The target was a DUF4442 domain-containing protein from Mycobacteriales.

Target sequence: MAATADMTEMPWIRWLDLDTEFGSDGSFRVIQRRPKAEHLNHNGHVNAPVIYGVAEVAGAGAAVIAAGVAGTGAYTVIKRAAIEYQRPAQGGVTASAKVDSDLAAHLQAELIAGRGCDVPVDVELRDSTAATTGTCQFVVTLRRPRG

Starting minibinder: MRAEARILGDDDDVLDLRVRVEFEVRDRRIRLTIQARIDKRNPANQYLVRAVYRDDGRTRTQAALLFLRPDGVEIFFPFFGIFFRFPLPL

Backbone model:
């Protein structure tokens, strides 16, 4: 299979009900526009594991995007993650991530050479009010598939 | 699986494209549209575009990368993990 794995094949990703787009700054945004009742905690805020799931999609996606053409068939896995929940999230979660251009160039060179690369990706979390609700730091491993 | 591209405008400064792609995911037919406005004065290795489609009564969006080649266009959808390449005389 030459493409990155279809995220929608995973039922829990479908359950998150996500859109994606690019922000005006070029960031990859993963958006839960309307959380379902089962996404919310008893206070009506988005549950912490749901927030992490949205963030993880953004971190992995930003790394694949940074790899450009070389990323279109790359094997991807989260090697490390850290998350800080700073404020309750209301109404829905947007996770935004962008990989620095120098790091993206390095990643592309490594993949073209047939090597793997670990990509640090910072993710900012916001809710429907556009207030920052948390931050994440991922390390995403990308490799060309053998084949 | 089908893809078509139409040049909506092509002047000295701007190439304006519409790309339509149809494919099946999990027995659902997805028909998405990308509109891309390419600044010819500042060419890039890749363009950040947004795909729009209808699914289950809702309008959905997905981020995509568009790559211009001398003889065509390539499009990658990170969330779907799908890559298309097709000719387009530019």
């Amino acid at each position: 299979m030459a493409a990155t794995a279809d995220m929608t094949e995973m039922p829990w990703i479908r359950w998150l009900d996500l859109d994606t787009e690019f922000g005006s700054d070029g960031s990859f945004r993963v958006i839960q526009r309307r959380p379902k009742a089962e996404h919310l905690n008893h206070n009506g805020h988005v549950n912490a594991p749901v927030i992490y799931g949205v963030a993880e999609v953004a971190g992995a996606g930003a790394a694949v995007i940074a790899a450009g053409v070389a990323g279109t068939g790359a094997y991807t896995v989260i090697k490390r993650a850290a998350i800080e929940y700073q404020r309750p999230a209301q109404g829905g979660v947007t996770a935004s991530a962008k990989v620095d251009s120098d790091l993206a160039a390095h990643l592309q060179a490594e993949l073209i050479a047939g090597r793997g690369c670990d990509v640090p990706v910072d993710v900012e979390l916001r809710d429907s009010t556009a207030a920052t609700t948390g931050t994440c730091q991922f390390v995403v491993t990308l490799r060309r598939p053998r084949g | 699986m089908r893809a078509e591209a139409r040049i909506l405008g092509d002047d000295d400064d701007v190439l304006d494209l519409r790309v339509r792609v149809e494919f099946e995911v999990r027995d659902r037919r997805i028909r998405l549209t990308i509109q891309a406005r390419i600044d010819k004065r500042n060419p890039a290795n890749q363009y950040l575009v947004r795909a729009v489609y209808r699914d289950d009564g809702r309008t959905r969006t997905q981020a995509a990368l568009l790559f211009l080649r001398p003889d065509g266009v390539e499009i990658f959808f990170p969330f779907f993990g799908i890559f298309f390449r097709f000719p387009l005389p530019l």

All structures and binding effects described here were computed by a model, and none was measured.

## Round 1: G81Q

For the G81Q variant, predicted affinity fell relative to the starting design. The binder's Gly81, in strand 7, had lain loosely against target Ala3, Thr4 and Ala5, whereas glutamine brushed Met7 and Val64. The binder shifted, and its Phe79 lost a backbone hydrogen bond to target Met7 and its packing with Met7 and Thr8. There was probably little room for a side chain here.

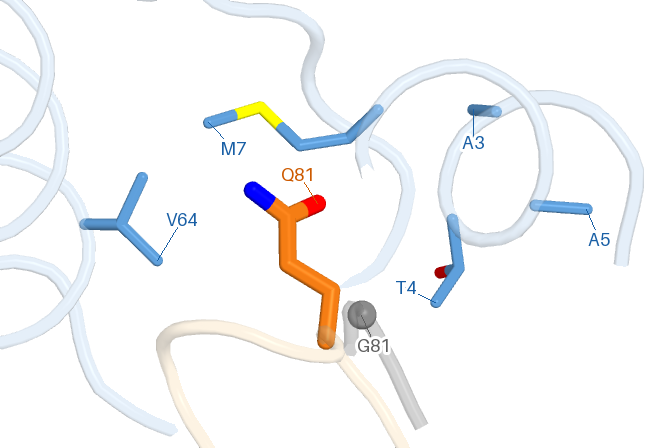
G81Q near target Ala3, Thr4, Ala5, Met7 and Val64, with the old side chain gray, the new one orange and target residues blue. Each close-up shows one of several predicted models, with close polar atoms joined by dashes; the text counts only contacts that most of the models share.

## Round 2: R60Q/R69Y/F79W/F80L

It seemed that R60Q/R69Y/F79W/F80L left predicted affinity about where it was. The binder's Gln60 replaced salt bridges to target Asp17 and Asp19 with a hydrogen bond to Asp17. Its Trp79 left target Met7 and settled against Thr20, Phe28, Gly61 and Ile65, while Leu80 and Tyr69 made only glancing contact. As the binder shifted, its Phe23 and Val25 reached Met7, so gains may have offset losses. The edits were not kept.

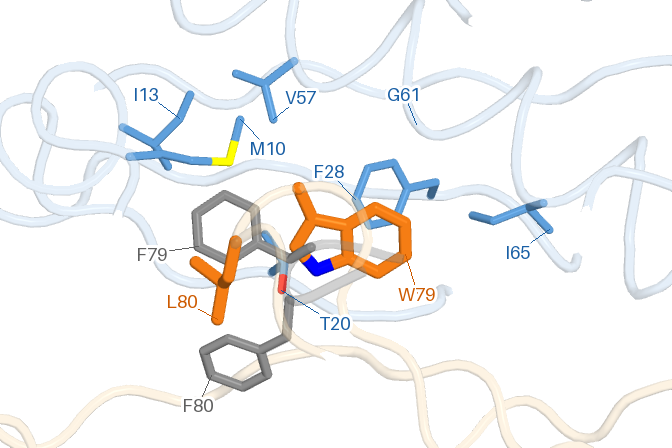
F79W and F80L among target Met10, Ile13, Thr20, Phe28, Val57, Gly61 and Ile65.

## Round 3: Q62M

Q62M was predicted to destabilize the complex. The binder's Gln62, in strand 5, had hydrogen-bonded to target Thr20 through both backbone and side chain. Methionine kept only the backbone pairing, and the binder's neighbouring Thr61 lost its bond to target Arg33. A polar side chain appeared to suit this spot better.

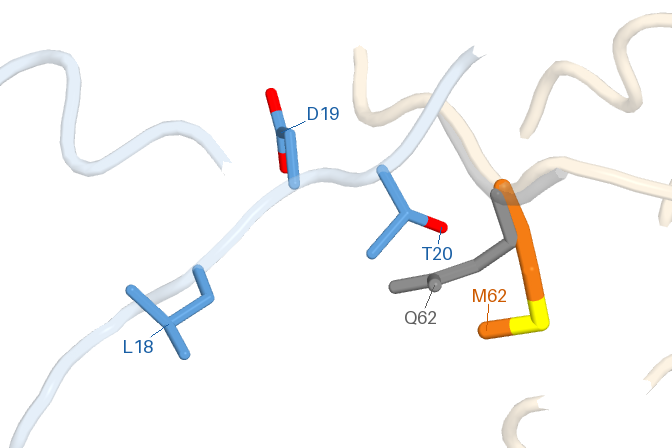
Q62M beside target Leu18, Asp19 and Thr20.

## Round 4: R58Y

R58Y was probably a much weaker binder, by the model's estimate. The binder's Arg58, also in strand 5, had formed a salt bridge with target Asp17, which a neutral aromatic ring could not reproduce. That loss was a plausible cause, but the variant could not be placed reliably, so its contacts were unknown.

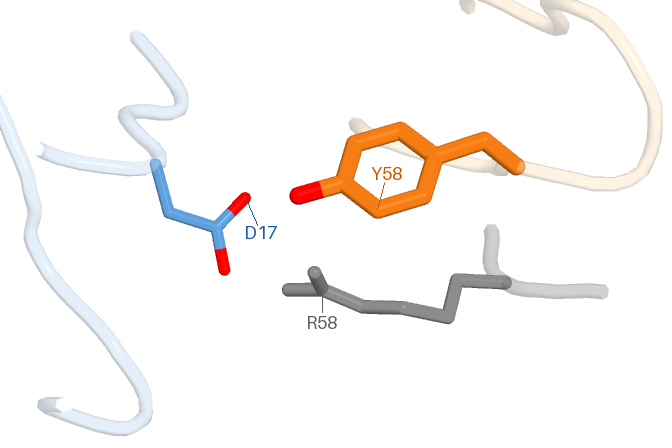
R58Y near target Asp17, with the variant laid onto the earlier design's pose.

## Round 5: R26K/F67P/F80I/F83L

The R26K/F67P/F80I/F83L variant was expected to bind far less tightly than the starting design, and no trustworthy complex emerged. The binder's Arg26 had rested against target Arg14, while its three phenylalanines had covered Gly68 and Val69, Thr8, and Thr72, respectively. Proline lacks a backbone NH and may have disrupted strand 5, although no edit could be singled out.

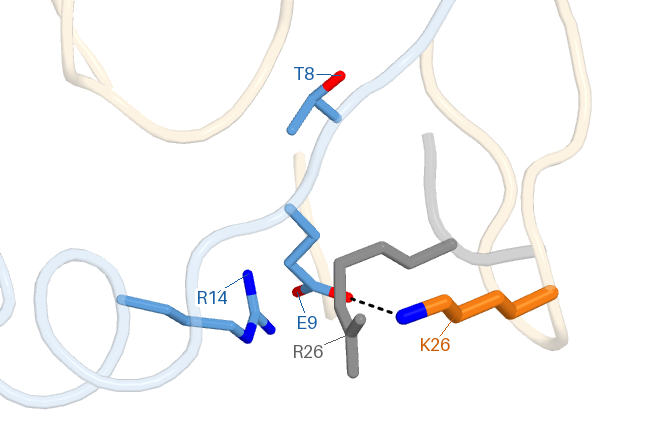
R26K near target Thr8, Glu9 and Arg14.

## Round 6: R50N

With R50N, predicted affinity rose. The binder's Arg50, in strand 4, had only grazed target Glu21. Asparagine fitted against Glu21 and Phe22 and hydrogen-bonded to the Phe22 backbone, while the binder's Phe67 gained contact with target Thr72. A short amide apparently matched this exposed backbone better than a long, flexible cation. This became the best design so far.

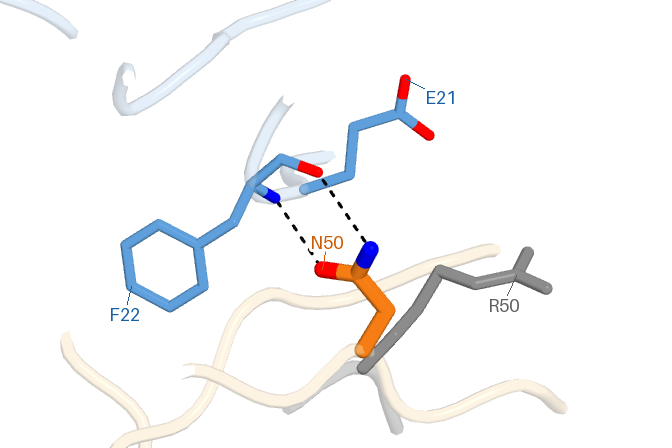
R50N beside target Glu21 and Phe22.

## Round 7: F76W

F76W appeared to leave modelled affinity much as it was. The binder's Phe76, in strand 6, had lain across the target's helical residues Val64 and Thr72. Tryptophan kept those contacts and reached Gly71 as well, so the larger ring was accommodated without evident benefit. The edit was set aside.

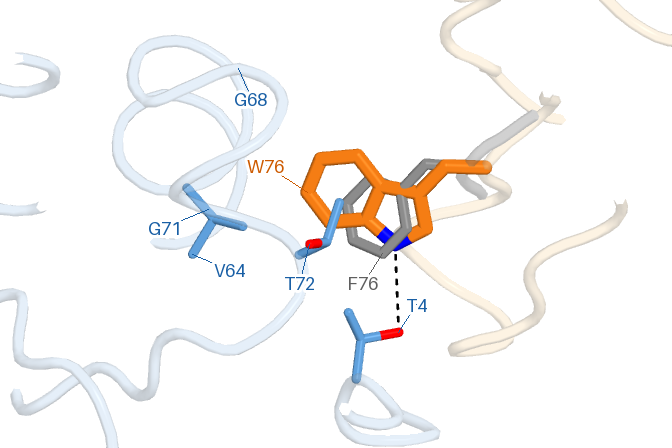
F76W near target Thr4, Val64, Gly68, Gly71 and Thr72.

## Round 8: T61M

In the model, T61M greatly destabilized the complex. The binder's Thr61, in strand 5, had hydrogen-bonded to target Asp19, Thr20 and Arg33. With methionine the binder docked differently, leaving this residue only skimming target Val69. Threonine favors strand conformations and carries a hydroxyl, and both properties may have helped hold the original pairing.

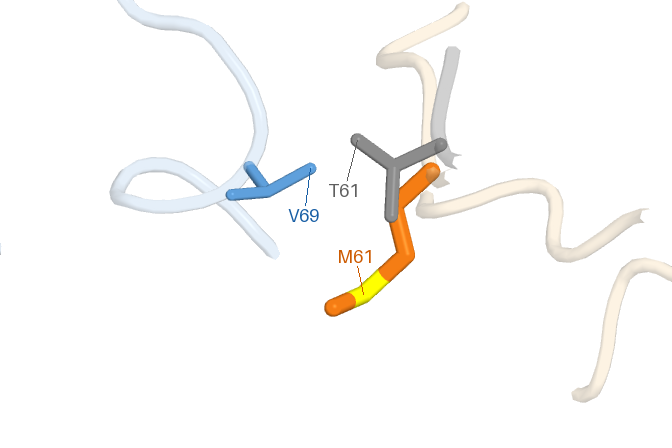
T61M near target Val69, with the old binder laid onto the new pose.

## Round 9: R58G/R60F/F67V/F83Q

R58G/R60F/F67V/F83Q probably made a far worse binder, according to the prediction. The binder's Gly58 had no persistent contact, and its Phe60 merely leaned on target Asp19, so the salt bridges to Asp17 and Asp19 were gone. Its Val67 retained only target Val69, and Gln83 no longer covered Thr72. The binder shifted, with charged and hydrophobic contacts eroded together and their shares of the cost unclear.

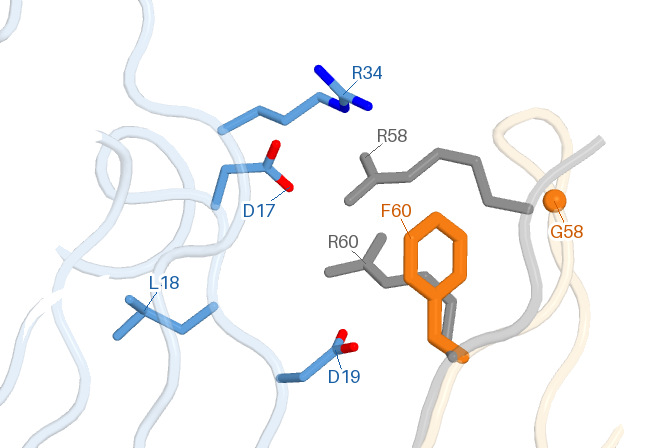
R60F and R58G near target Asp17, Leu18, Asp19 and Arg34.

## Round 10: F67T

Taken alone, F67T was predicted to bind about as tightly as the best design so far. The binder's Phe67, in strand 5, had covered target Gly68, Val69 and Thr72, whereas threonine made no lasting contact. The binder's Phe76 and Phe83 also came away from Thr72. This patch therefore seemed to contribute less than its contacts suggested. Phe67 stayed.

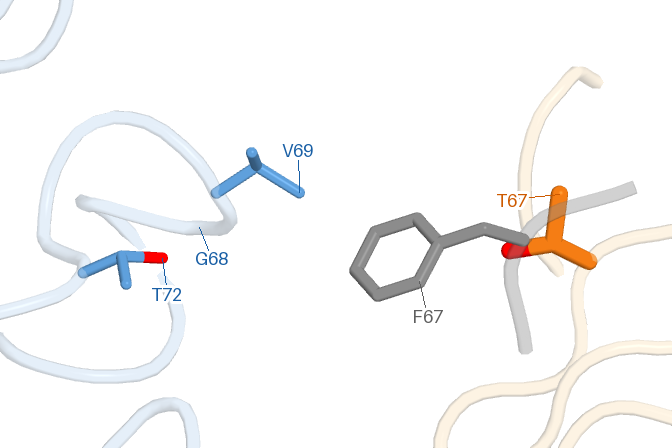
F67T opposite target Gly68, Val69 and Thr72.

## Round 11: R26E/Q46H/T59K/R60H

For R26E/Q46H/T59K/R60H, computed affinity fell steeply. The binder's Arg26 had formed a salt bridge with target Glu9, which would tend to repel the new glutamate, and Glu26 disengaged. Binder His60 hydrogen-bonded to target Asp19 but made no salt bridges, while His46 and Lys59 offered little contact. The binder moved and its Arg58 also let go of target Asp17, so poorer charge matching was a likely contributor.

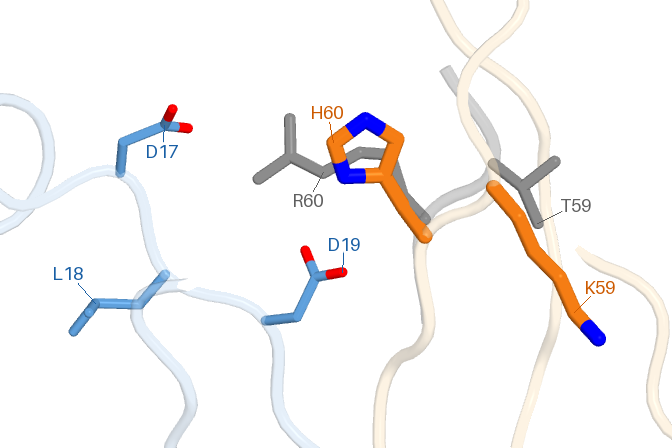
R60H and T59K beside target Asp17, Leu18 and Asp19.

## Round 12: L65V

L65V seemed to leave predicted affinity unchanged. Like the leucine before it, the binder's Val65 in strand 5 nestled against target Phe22 and Ile65. Either aliphatic side chain apparently satisfied this hydrophobic patch, and leucine was retained.

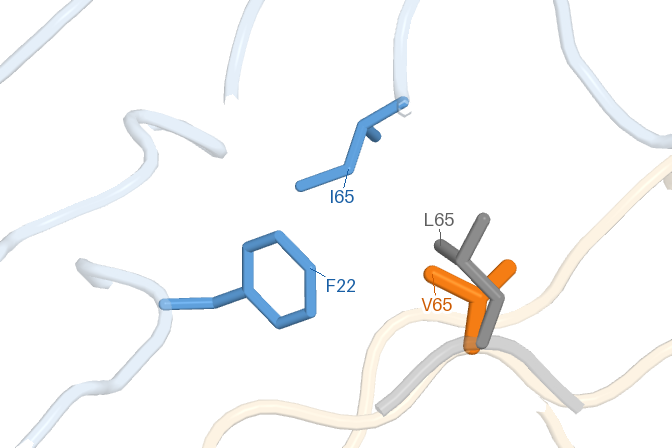
L65V against target Phe22 and Ile65.

## Round 13: R26Q/N50I/T59Y/A63V

R26Q/N50I/T59Y/A63V was computed to destabilize the complex severely, and the model found no convincing placement. The binder's Ala63 had sat snugly among target Thr20, Glu21, Phe22 and Phe28, where a branched valine might have been too large. The edits also removed the binder's Asn50 amide and Arg26 charge and enlarged its lightly engaged Thr59, so the cause remained open.

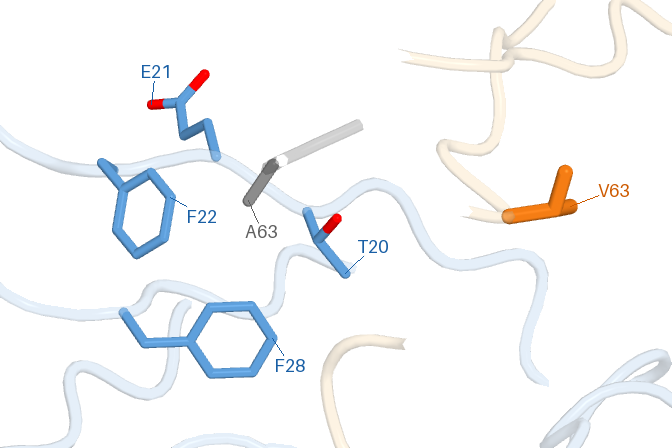
A63V among target Thr20, Glu21, Phe22 and Phe28, with the variant laid onto the earlier design's pose.

## Round 14: V25Q

V25Q was probably a better binder, going by the model. The binder's Val25, in strand 2, had been only marginally in contact with target Asp6 and Thr8. Glutamine hydrogen-bonded to both, and the binder's adjacent Arg26 gained bonds to the Thr8 side chain and backbone. A longer, polar residue seemed to suit this polar stretch. V25Q joined R50N in the best design so far.

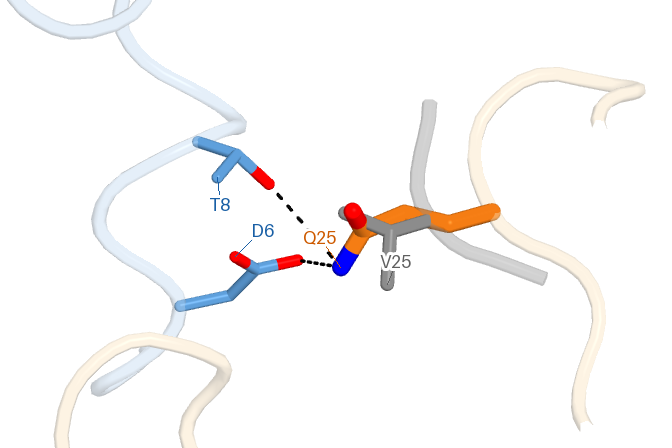
V25Q beside target Asp6 and Thr8.

## Round 15: D10K/L48F/F76W/I82L

The D10K/L48F/F76W/I82L variant was expected to bind more tightly than the best design so far. In strand 4, the binder's Phe48 kept leucine's contacts with target Phe22 and Gly26 and added Ile65. Its Trp76 again reached target Gly71, its Phe79 lost Leu18 and Val57, and positions 10 and 82 stayed off the interface. Because F76W had been neutral in round 7, fuller packing by Phe48 was an attractive explanation, but an untested one. All four edits were carried forward.

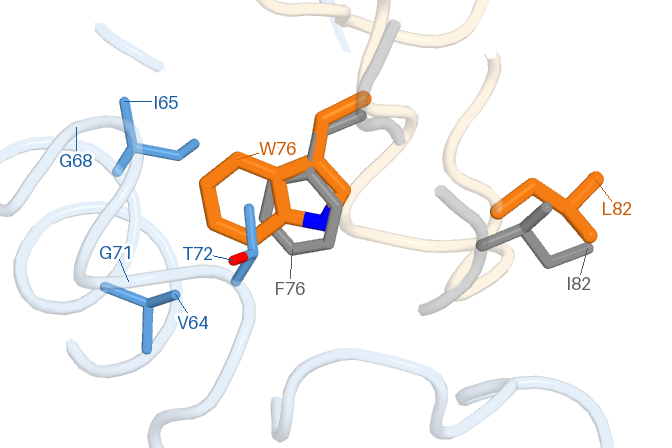
F76W and I82L, shown with target Val64, Ile65, Gly68, Gly71 and Thr72.

## Round 16: R26E/Q46W/Q62Y/W76N

With R26E/Q46W/Q62Y/W76N, predicted affinity dropped sharply, and no reliable binding mode was found. The edits reversed the charge of binder Arg26 beside target Thr8, replaced the amide bonded to target Thr20, and removed the ring covering Val64, Gly71 and Thr72. They also added bulk at binder position 46, near target Ile65. Any of these could have contributed.

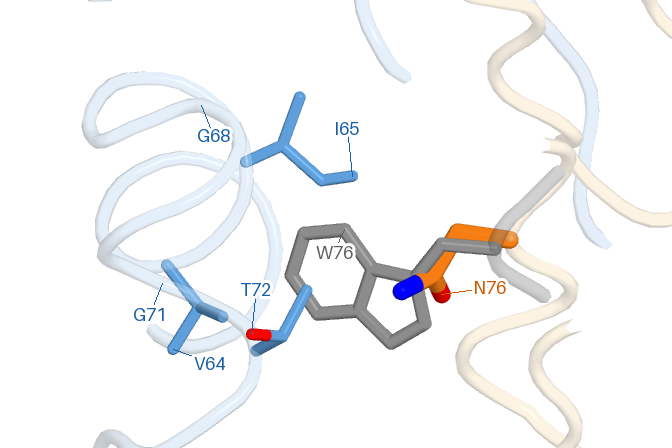
W76N near target Val64, Ile65, Gly68, Gly71 and Thr72, with the variant laid onto the earlier design's pose.

## Round 17: T61L

T61L appeared to leave computed affinity lower. The binder's Leu61 kept the backbone pairing with target Thr20 and lay against Asp19 and Glu21, but gave up threonine's other hydrogen bonds, including those to Glu21 and Arg33. Together with T61M, this suggested that hydrophobic contact was a poor substitute for the hydroxyl in these charged surroundings.

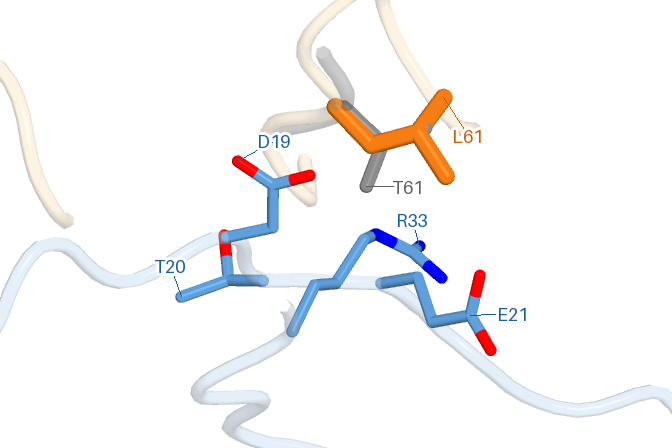
T61L among target Asp19, Thr20, Glu21 and Arg33.

## Round 18: R60K/Q62H/L65Y/P78F

The prediction for R60K/Q62H/L65Y/P78F was a much less stable complex. The binder's Lys60 kept the salt bridge to target Asp17 but not Asp19, while His62 preserved the bonds to Thr20. Its Tyr65 left target Phe22 and hydrogen-bonded to the Ile65 backbone, and Phe78 spread onto Val64. Added bulk around target Ile65 may have driven the accompanying shift, which cost binder Gln25 and Arg26 some of their bonding to target Thr8.

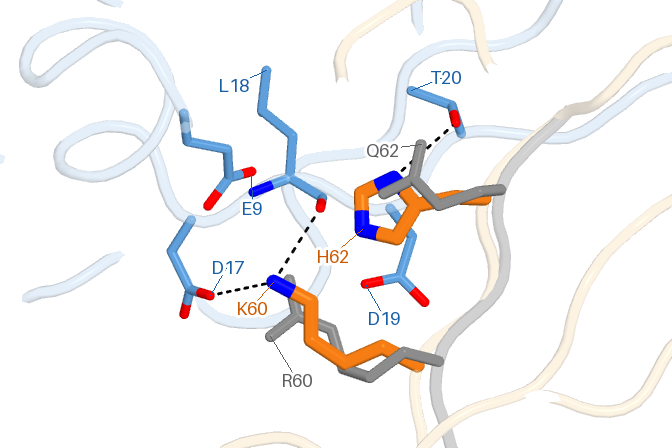
R60K and Q62H with target Glu9, Asp17, Leu18, Asp19 and Thr20.

## Round 19: R26K/F48E/R60Q/A63G

R26K/F48E/R60Q/A63G was, by the model's reckoning, probably a much poorer binder. The binder's Lys26 traded hydrogen bonds to target Thr8 for a salt bridge to Glu9, and its Gln60 lost the bridges to Asp17 and Asp19. Binder Glu48 retained only target Phe22, while Gly63 kept its backbone bonds but lost alanine's packing. Since R60Q had been tolerated among other edits in round 2, thinner packing around target Phe22 was a reasonable suspect.

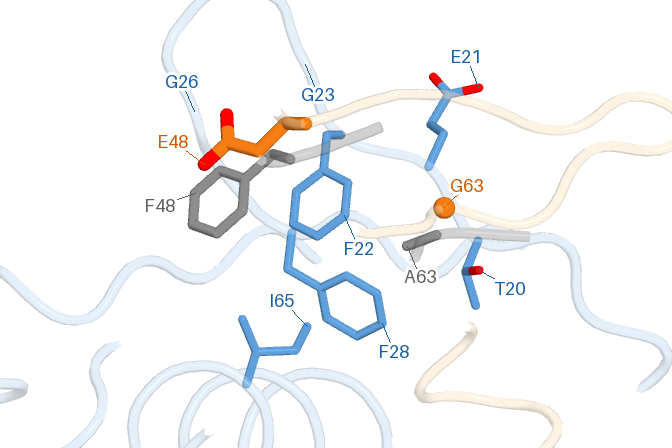
A63G and F48E near target Thr20, Glu21, Phe22, Gly23, Gly26, Phe28 and Ile65.

## What the target wants from a binder

The best design overall came from round 15 and carried D10K/V25Q/L48F/R50N/F76W/I82L. It was predicted to bind far better than the starting design, with a confidently modelled interface.

Final minibinder: MRAEARILGKDDDVLDLRVRVEFEQRDRRIRLTIQARIDKRNPANQYFVNAVYRDDGRTRTQAALLFLRPDGVEIWFPFFGLFFRFPLPL

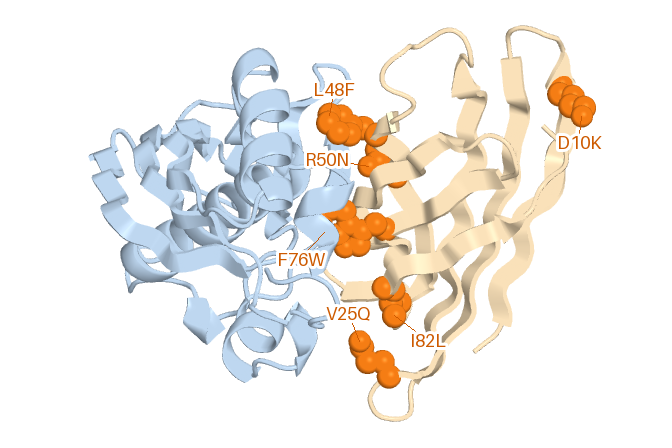
The whole final complex, with the target pale blue, the binder pale orange and the side chains that differ from the start as orange spheres.

The predictions favored a binder strand, residues 61 to 63, paired with the target backbone at Thr20, with polar Thr61 and Gln62 beside it. They also favored the binder's Arg58 facing target Asp17, and amides that supplied hydrogen bonds: Asn50 to the target's Phe22 backbone and Gln25 to its Asp6 and Thr8. Binder Arg26, Arg60 and the small Ala63 were well placed, but were never changed alone.

Hydrophobic contact came from binder Phe48 and Leu65 against target Phe22 and Ile65, Trp76 against Val64, Gly71 and Thr72, and Phe79 against Met7 and Ile13. There was some latitude, since valine served at binder position 65, phenylalanine at 76 and even threonine at 67.

The predictions argued against hydrophobic replacements at binder positions 61 and 62, tyrosine at 58, and glutamine in place of Gly81, whose backbone paired with target Ala5 in the final complex. Less certainly, as these came only in combinations, they disfavored negative charge at 26 or 48, proline in strand 5 and added bulk at 63, 65 or 78.